# Exploring a nanobody against a two-component response regulator

The target is a two-component response regulator from Paeniglutamicibacter gangotriensis.

Target sequence: MDRPCAVDVRAPRVAREATAQLSVRETDVLILLGAGFSNAQIGSRVHLTEDTVKGHVSAILLKLGAGNQVQAAVVAHQAGLVPPGS

Starting nanobody, numbered sequentially: DVQLVESGGGLVQAGGSLRLSCAASGFTYESIMEYWGRQAPGKGREWVSGIIRVADLPAYASSVKGRFTISRDNAKNTLYLQMNNLKPEDTALYYCVKRVLVPLPGSGGTARFEYWGQGTQVTVSS

Backbone model:
């Protein structure tokens, strides 16, 4: 029984292609998610409200086909957007 | 024309210090990440230290944390790596990388480019 796979988060090339769908701002938010920041911390760092950050996170999840922020962070790491050991 | 020029490498005794510079010119778009990597003879490339540009967040590989300090001079568009308490295992060709996202017209997405310097040699004698 095969699950449909919208994004193969274990393949660096596939992860890079998936993140190419993101705007520059969405990529900034994804990088910070991958570095372990909460939505509130991201808002503080980039001068956005937490609600605005949640909107960006929702768009990121949709574009990446990720079910939650943890899966999105995995994609960020596999795409090489986040320093190793973060 | 885009250029990255590293300088500041050399020969140093164990326990010594060096400061590397990476001067960038000709870039139209701001970077999302700037980092130093290194490659020792017969070994693969190793990520050393970088700055996540969206919030100017430094990051360090565990092998250099507490000894190396990364910084930027925004006016000069120059990335620095202050290397203290150098060890023989720090011997490598050190190179800087600038990662840029270019917005794609009409799609809302981005193209990702990496620009590499030539590298500067650091040799640490025991």
């Amino acid at each position: 029984m095969d699950r449909p796979c919208a994004v193969d988060v274990r393949a660096p090339r596939v992860a890079r292609e998936a993140t190419a769908q993101l705007s520059v701002r969405e990529t900034d938010v994804l990088i910070l998610l991958g570095a372990g920041f909460s939505n509130a911390q991201i808002g503080s760092r980039v001068h956005l409200t937490e609600d605005t950050v949640k909107g960006h996170v929702s768009a990121i999840l949709l574009k990446l086909g990720a079910g939650n922020q943890v899966q999105a962070a995995v994609v960020a790491h596999q795409a090489g957007l986040v320093p190793p050991g973060s | 024309d885009v250029q990255l020029v590293e300088s500041g490498g050399g020969l140093v005794q164990a326990g010594g210090s060096l400061r590397l510079s990476c001067a960038a010119s000709g870039f139209t778009y701001e970077s999302i990440m700037e980092y130093w990597g290194r490659q020792a003879p017969g070994k693969g490339r190793e990520w050393v230290s970088g700055i996540i540009r969206v919030a100017d967040l430094p990051a360090y590989a565990s092998s250099v944390k507490g000894r190396f300090t990364i910084s930027r001079d925004n006016a000069k568009n120059t990335l620095y790596l202050q290397m203290n308490n150098l060890k023989p295992e720090d011997t490598a060709l050190y190179y800087c990388v600038k990662r840029v996202l270019v917005p794609l017209p009409g799609s809302g997405g981005t193209a990702r480019f990496e620009y590499w310097g030539q590298g500067t040699q650091v040799t640490v004698s025991s």

All structures and binding effects here are predictions from computer-built interfaces, not measurements.

## Candidate 1: p.Arg112Ile

Problem: What happens when the binder's CDR3 trades arginine for hydrophobic isoleucine?

Solution: Predicted affinity is lower. Arg112 rests against target Arg16, despite their like charges, and hydrogen-bonds to the target's Ala79 backbone. Isoleucine loses both contacts and only grazes target Leu81 in a shifted pose, apparently outweighing any relief from repulsion.

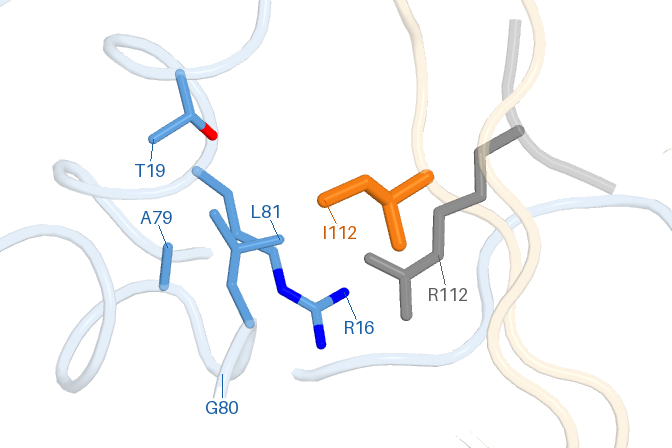
p.Arg112Ile near Arg16 and Leu81, with the old side chain gray, the new orange and target residues blue. Throughout, dashed lines are the polar contacts of just the one model drawn; the text counts only contacts that most of the models share.

## Candidate 2: p.Arg53Ile, p.Arg112Ile

Problem: What if arginines in both CDR2 and CDR3 become isoleucine?

Solution: The pair ranks worse than the parent sequence. Binder position 53 has no lasting contact either way. Ile112 again loses the bond to target Ala79 and the pose moves, suggesting the same cause.

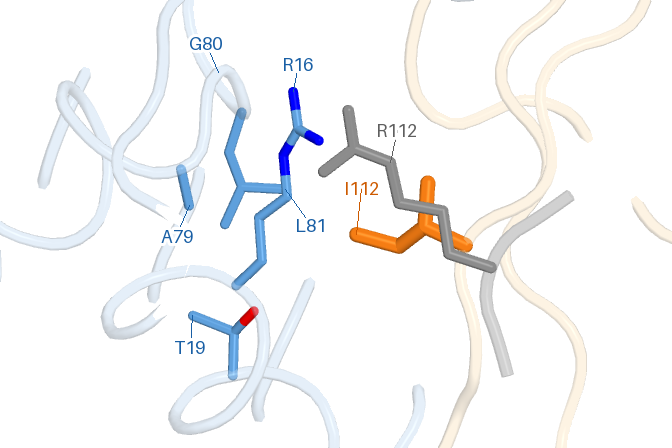
p.Arg112Ile near target Arg16, Thr19 and Leu81.

## Candidate 3: p.Ile32Tyr, p.Ala55Ser, p.Arg99Tyr, p.Gly108Ile

Problem: How do two tyrosines, a serine and an isoleucine fare across the three loops?

Solution: They rank far worse. In the parent sequence, Ile32 meets target Ile31, Ala55 meets target Arg45, and Arg99 bonds to the target's Gly80 backbone, while Gly108 makes only glancing contact. The candidate cannot be placed reliably, leaving the cause unclear.

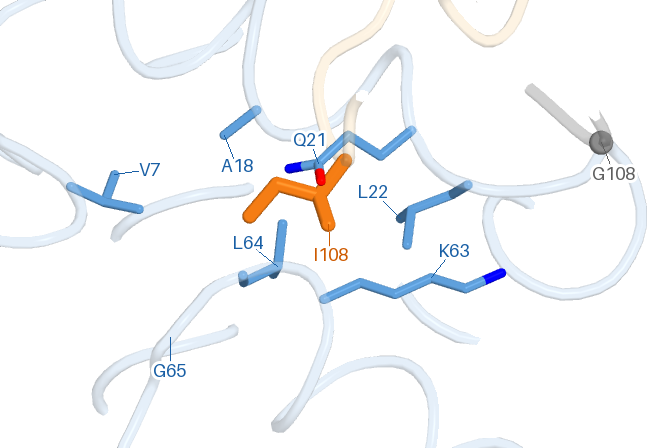
p.Gly108Ile overlaid on the parent sequence's pose, near target Gln21 and Leu22.

## Candidate 4: p.Glu30His, p.Glu114Asp

Problem: What comes of replacing glutamates with histidine in CDR1 and aspartate in CDR3?

Solution: This is expected to enhance affinity, and it becomes the parent sequence. Neither glutamate had a consistent partner. His30 now lies against target Val24 and Asp28 and hydrogen-bonds to the latter, while Asp114 remains unengaged. Replacing an acid with a hydrogen-bond donor beside an acidic target residue plausibly explains the gain, though neither change is tested alone.

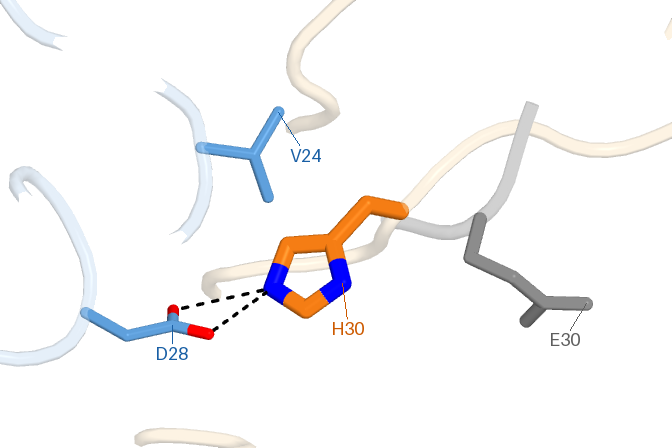
p.Glu30His beside target Val24 and Asp28.

## Candidate 5: p.His30Ser, p.Val54Ile, p.Leu101Ala, p.Thr110Val

Problem: Suppose two loop side chains shrink, one grows and another loses its hydroxyl?

Solution: Predicted affinity is much lower, and no dependable pose emerges. His30, Leu101 and Thr110 all touched target Val24, while Val54 sat against target Asp28, Ile31 and Leu32. Disturbing so much along one helix may be the problem.

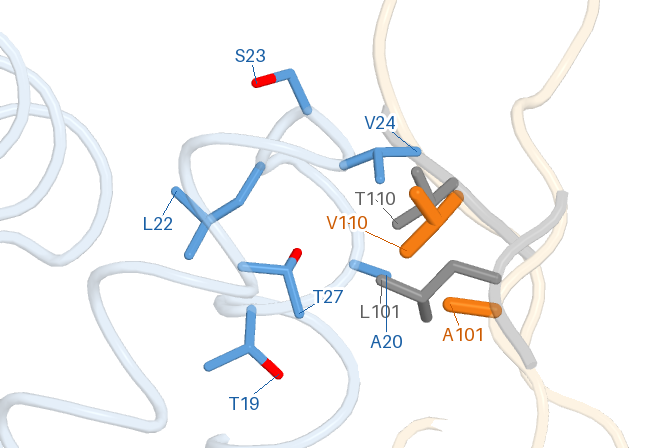
p.Thr110Val and p.Leu101Ala near target Leu22, Val24 and Thr27.

## Candidate 6: p.Ile52Leu, p.Arg112Ser

Problem: How does leucine in CDR2 combine with serine in CDR3?

Solution: The combination ranks far worse. Leu52 keeps target Pro83 and adds target Ile31, but Ser112 loses target Arg16 and Ala79, and binder Pro103 leaves target Val24. Serine may be too small for its site, although leucine could share the blame.

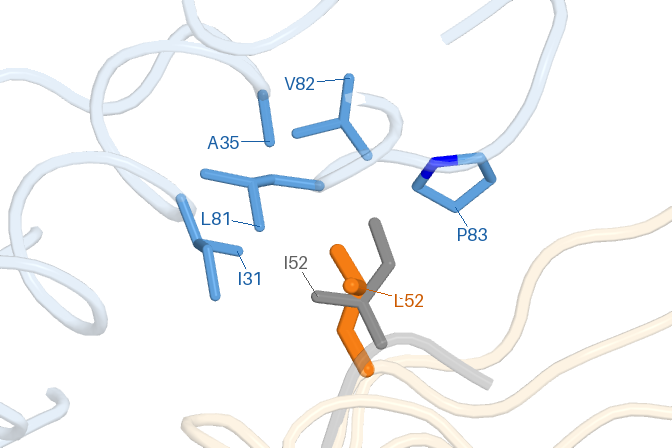
p.Ile52Leu near target Ile31 and Pro83.

## Candidate 7: p.Ile52Pro, p.Asp56Tyr, p.Arg99Leu, p.Gly108Asp

Problem: What if CDR2 takes proline and tyrosine, and CDR3 leucine and aspartate?

Solution: These changes are expected to reduce affinity sharply, and the pose is uncertain. Asp56 and Gly108 were marginal contacts. Leucine cannot reproduce Arg99's side-chain bond to target Gly80, and proline may distort the backbone where Ile52 met target Pro83.

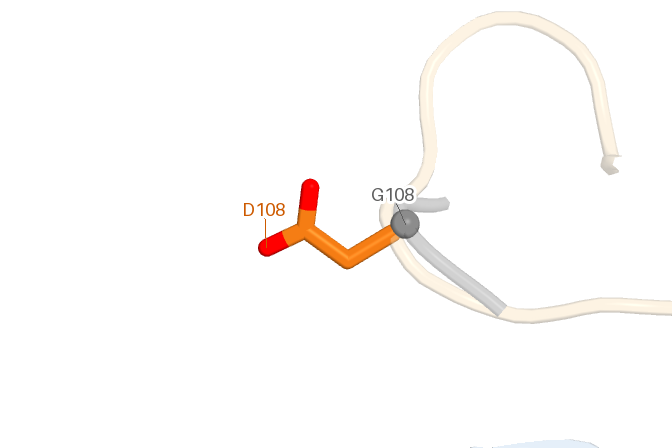
p.Gly108Asp, with no target residue near enough to draw.

## Candidate 8: p.Arg99Lys, p.Gly109Ser, p.Thr110Ser, p.Arg112Glu

Problem: How does CDR3 respond to three modest changes and a charge reversal?

Solution: The candidate ranks worse. Ser109 gains target Gln21, but Lys99 loses the bond to target Gly80, and Ser110 gives up target Ala20, Ser23 and Val24. Glu112 forms no salt bridge with target Arg16 and lacks the bond to target Ala79. Together, the losses probably dominate.

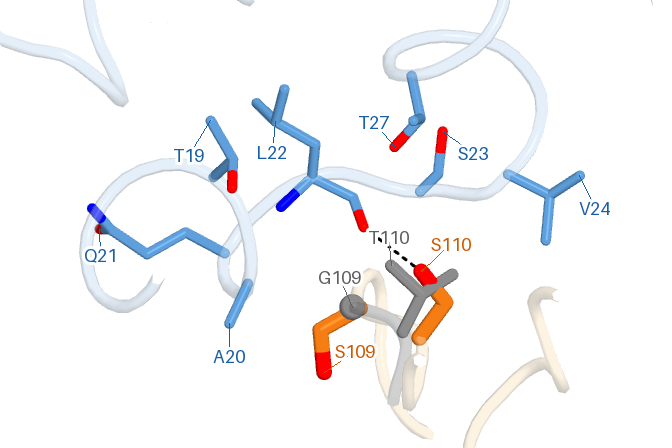
p.Thr110Ser and p.Gly109Ser along target Ala20 to Val24.

## Candidate 9: p.His30Lys, p.Arg112Gln

Problem: What follows when CDR1 gains a positive charge and CDR3 loses one?

Solution: Predicted affinity falls. Lys30 stays against target Val24 and forms a salt bridge with target Asp28, replacing histidine's hydrogen bond. Gln112 keeps the bond to target Ala79 and adds one to target Arg16. These favorable-looking contacts do not explain the result.

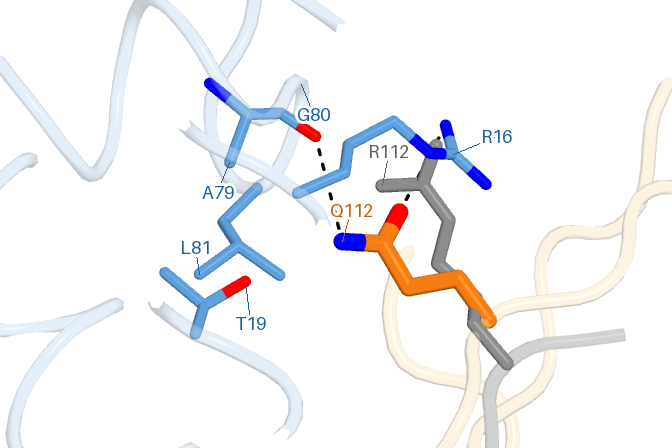
p.Arg112Gln among target Arg16, Ala79 and Leu81.

## Candidate 10: p.Val54Ile

Problem: Does one extra carbon in CDR2 matter?

Solution: The ranking is essentially unchanged, so valine stays. Ile54 retains target Asp28, Ile31 and Leu32 and also reaches target Val46. This mostly hydrophobic patch seems to accommodate the extra bulk without rewarding it.

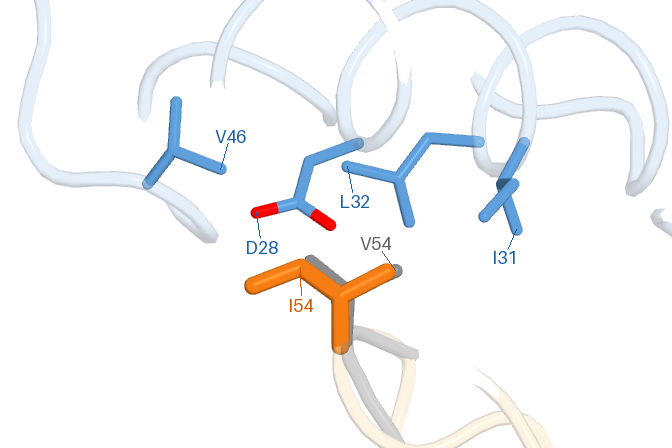
p.Val54Ile beside target Ile31, Leu32 and Val46.

## Candidate 11: p.Arg112Val

Problem: What does a small, branched side chain do at this CDR3 position?

Solution: Predicted affinity is higher, and valine joins the parent sequence. It still touches target Arg16, now without a like charge. That relief may outweigh losing the bond to target Ala79 and binder Pro103's contact with target Val24. Isoleucine, tried in an earlier background, also removed the charge but did not keep the Arg16 contact.

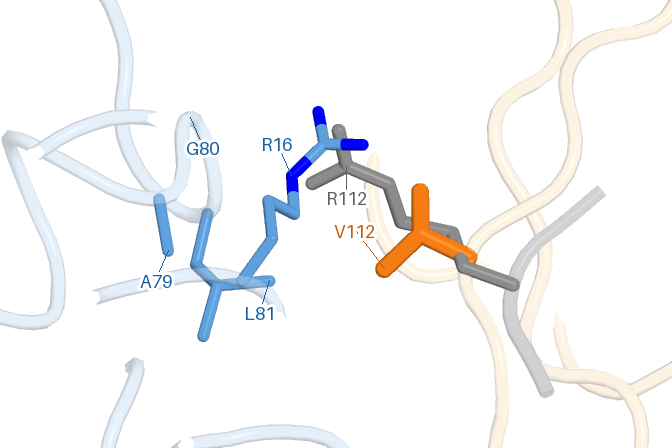
p.Arg112Val near target Arg16 and Ala79.

## Candidate 12: p.Val54His, p.Ala55Ile, p.Asp56Ala, p.Gly109Ile

Problem: What if three consecutive CDR2 residues change along with a CDR3 glycine?

Solution: The result ranks far worse and has no trustworthy pose. Val54 lay against target Ile31 and Leu32, and Ala55 against target Phe37, while Asp56 and Gly109 only brushed the surface. Larger residues at 54 and 55 might crowd this patch.

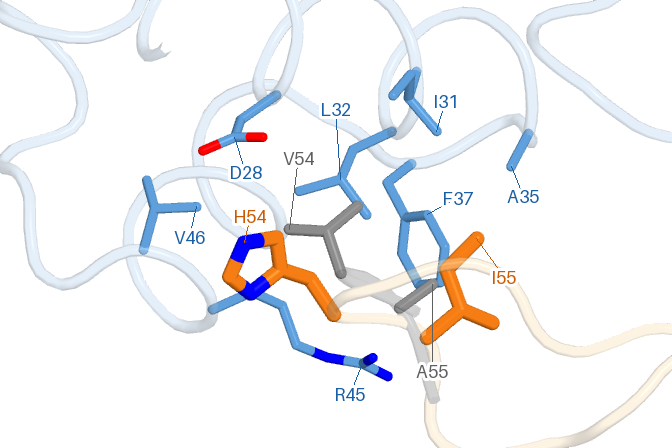
p.Val54His and p.Ala55Ile near target Leu32, Phe37 and Arg45.

## Candidate 13: p.Ile32Phe, p.Ile52Trp

Problem: How do aromatic rings compare with isoleucines in CDR1 and CDR2?

Solution: They are expected to reduce affinity greatly. Phe32 adds target Leu81 to its Ile31 contact, and Trp52 spreads across target Leu81 to Pro84. However, the pose shifts, and binder Met33, Trp47 and Ala59 all lose target Pro83. The rings seem to gain contacts at their neighbors' expense.

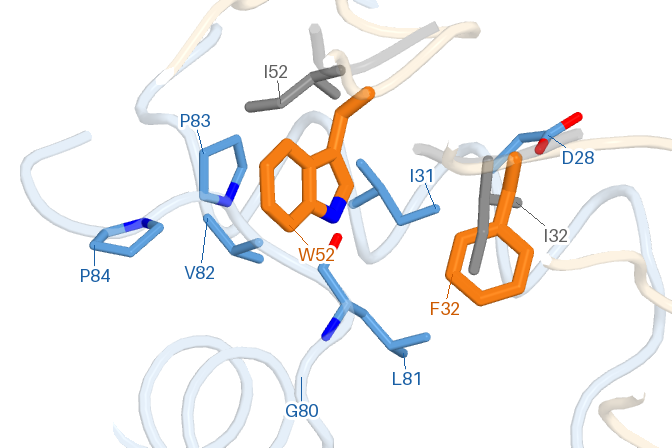
p.Ile52Trp and p.Ile32Phe near target Ile31, Leu81 and Pro83.

## Candidate 14: p.Ile52Leu, p.Gly108Ser, p.Thr110Ala, p.Val112Ala

Problem: What about leucine in CDR2 with a serine and two alanines in CDR3?

Solution: This ranks worse. Leu52 again adds target Ile31, and Ser108 remains peripheral. Ala110 keeps both backbone-to-backbone bonds but loses threonine's additional bond to target Leu22 and its packing against target Ser23 and Val24. Ala112 loses target Arg16. The alanines may simply be too short.

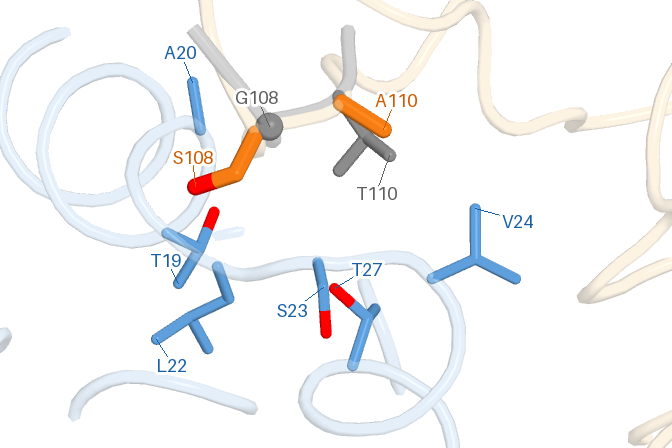
p.Thr110Ala and p.Gly108Ser near target Leu22, Ser23 and Val24.

## Candidate 15: p.Val112Gln

Problem: How does a neutral, polar side chain compare with valine in CDR3?

Solution: Predicted affinity is about the same, and valine remains. Gln112 keeps target Arg16, touches target Leu81 and bonds to the target's Ala79 backbone. Uncharged contact with Arg16 may be what both offer. This also points toward Lys30 as the liability in candidate 9.

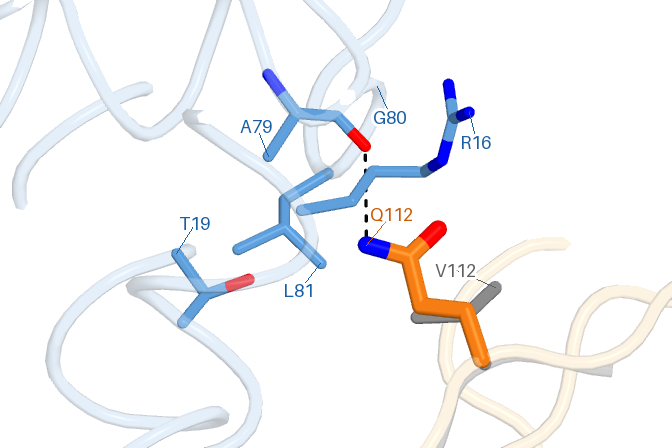
p.Val112Gln beside target Arg16, Ala79 and Leu81.

## Candidate 16: p.Ile32Thr, p.Ile52Val, p.Arg53Ile, p.Arg99Gln

Problem: What happens when two loop isoleucines shrink and two arginines become neutral residues?

Solution: The candidate ranks better and becomes the parent sequence. Thr32 and Val52 retain target Ile31 and Pro83, respectively, while position 53 stays unengaged. Gln99 preserves the bond to target Gly80 without placing positive charge near target Arg16, which now forms a salt bridge with binder Asp114. Binder Met33 also gains target Val82, and Val112 gains target Leu81. Better charge balance is a plausible explanation, but no change is isolated.

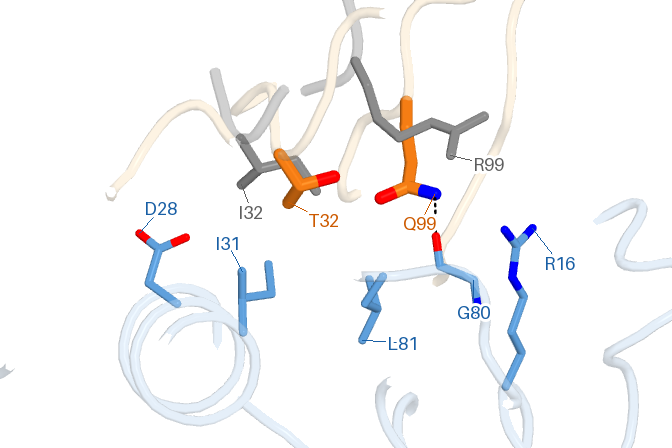
p.Ile32Thr and p.Arg99Gln near target Arg16, Ile31 and Gly80.

## Candidate 17: p.Tyr29Val, p.Thr110Ile, p.Asp114Lys, p.Tyr115Trp

Problem: How does valine in CDR1 fare with isoleucine, lysine and tryptophan in CDR3?

Solution: Predicted affinity is far lower, with no reliable placement. Neither tyrosine had a stable contact. Isoleucine lacks Thr110's hydroxyl for bonding to target Leu22, and lysine reverses the charge that paired with target Arg16. Either could contribute.

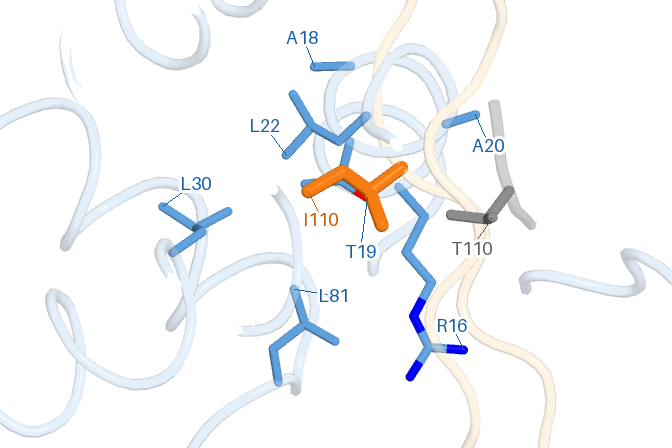
p.Thr110Ile overlaid on the parent sequence's pose, near target Ala20 and Leu22.

## The resulting design

Candidate 16 is the best overall and ranks far better than the start. It carries p.Glu30His, p.Ile32Thr, p.Ile52Val, p.Arg53Ile, p.Arg99Gln, p.Arg112Val and p.Glu114Asp.

Final sequence: DVQLVESGGGLVQAGGSLRLSCAASGFTYHSTMEYWGRQAPGKGREWVSGIVIVADLPAYASSVKGRFTISRDNAKNTLYLQMNNLKPEDTALYYCVKQVLVPLPGSGGTAVFDYWGQGTQVTVSS

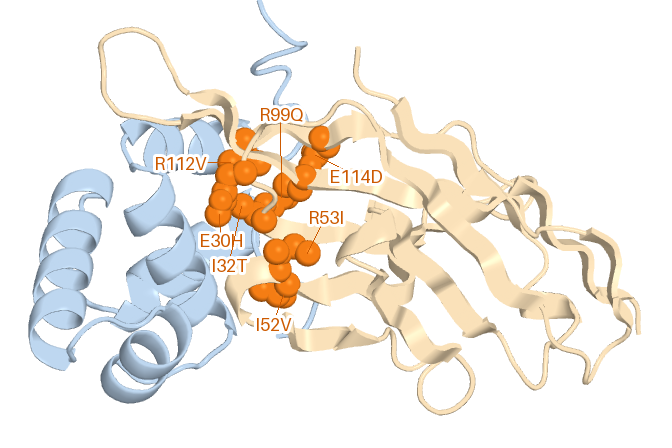
The final complex, with the target pale blue, the binder pale orange and changed side chains as orange spheres.

## What this target wants

Around target Arg16, the predictions favor less positive charge on the binder: valine or glutamine at 112, an acid at 114, and glutamine at 99 to bond with the target's Gly80 backbone.

Along the target helix from Val24 to Leu32, they favor histidine at binder position 30, a modest side chain at 32, and valine or isoleucine at 54, supported by Leu101. Compact Val52 shares target Pro83 with Met33, Trp47 and Ala59, while Thr110 holds the target backbone at Ala20 and Leu22.

The predictions discourage aromatic rings at binder positions 32 and 52, crowding around 55, and replacing Thr110, although these warnings all come from combined changes.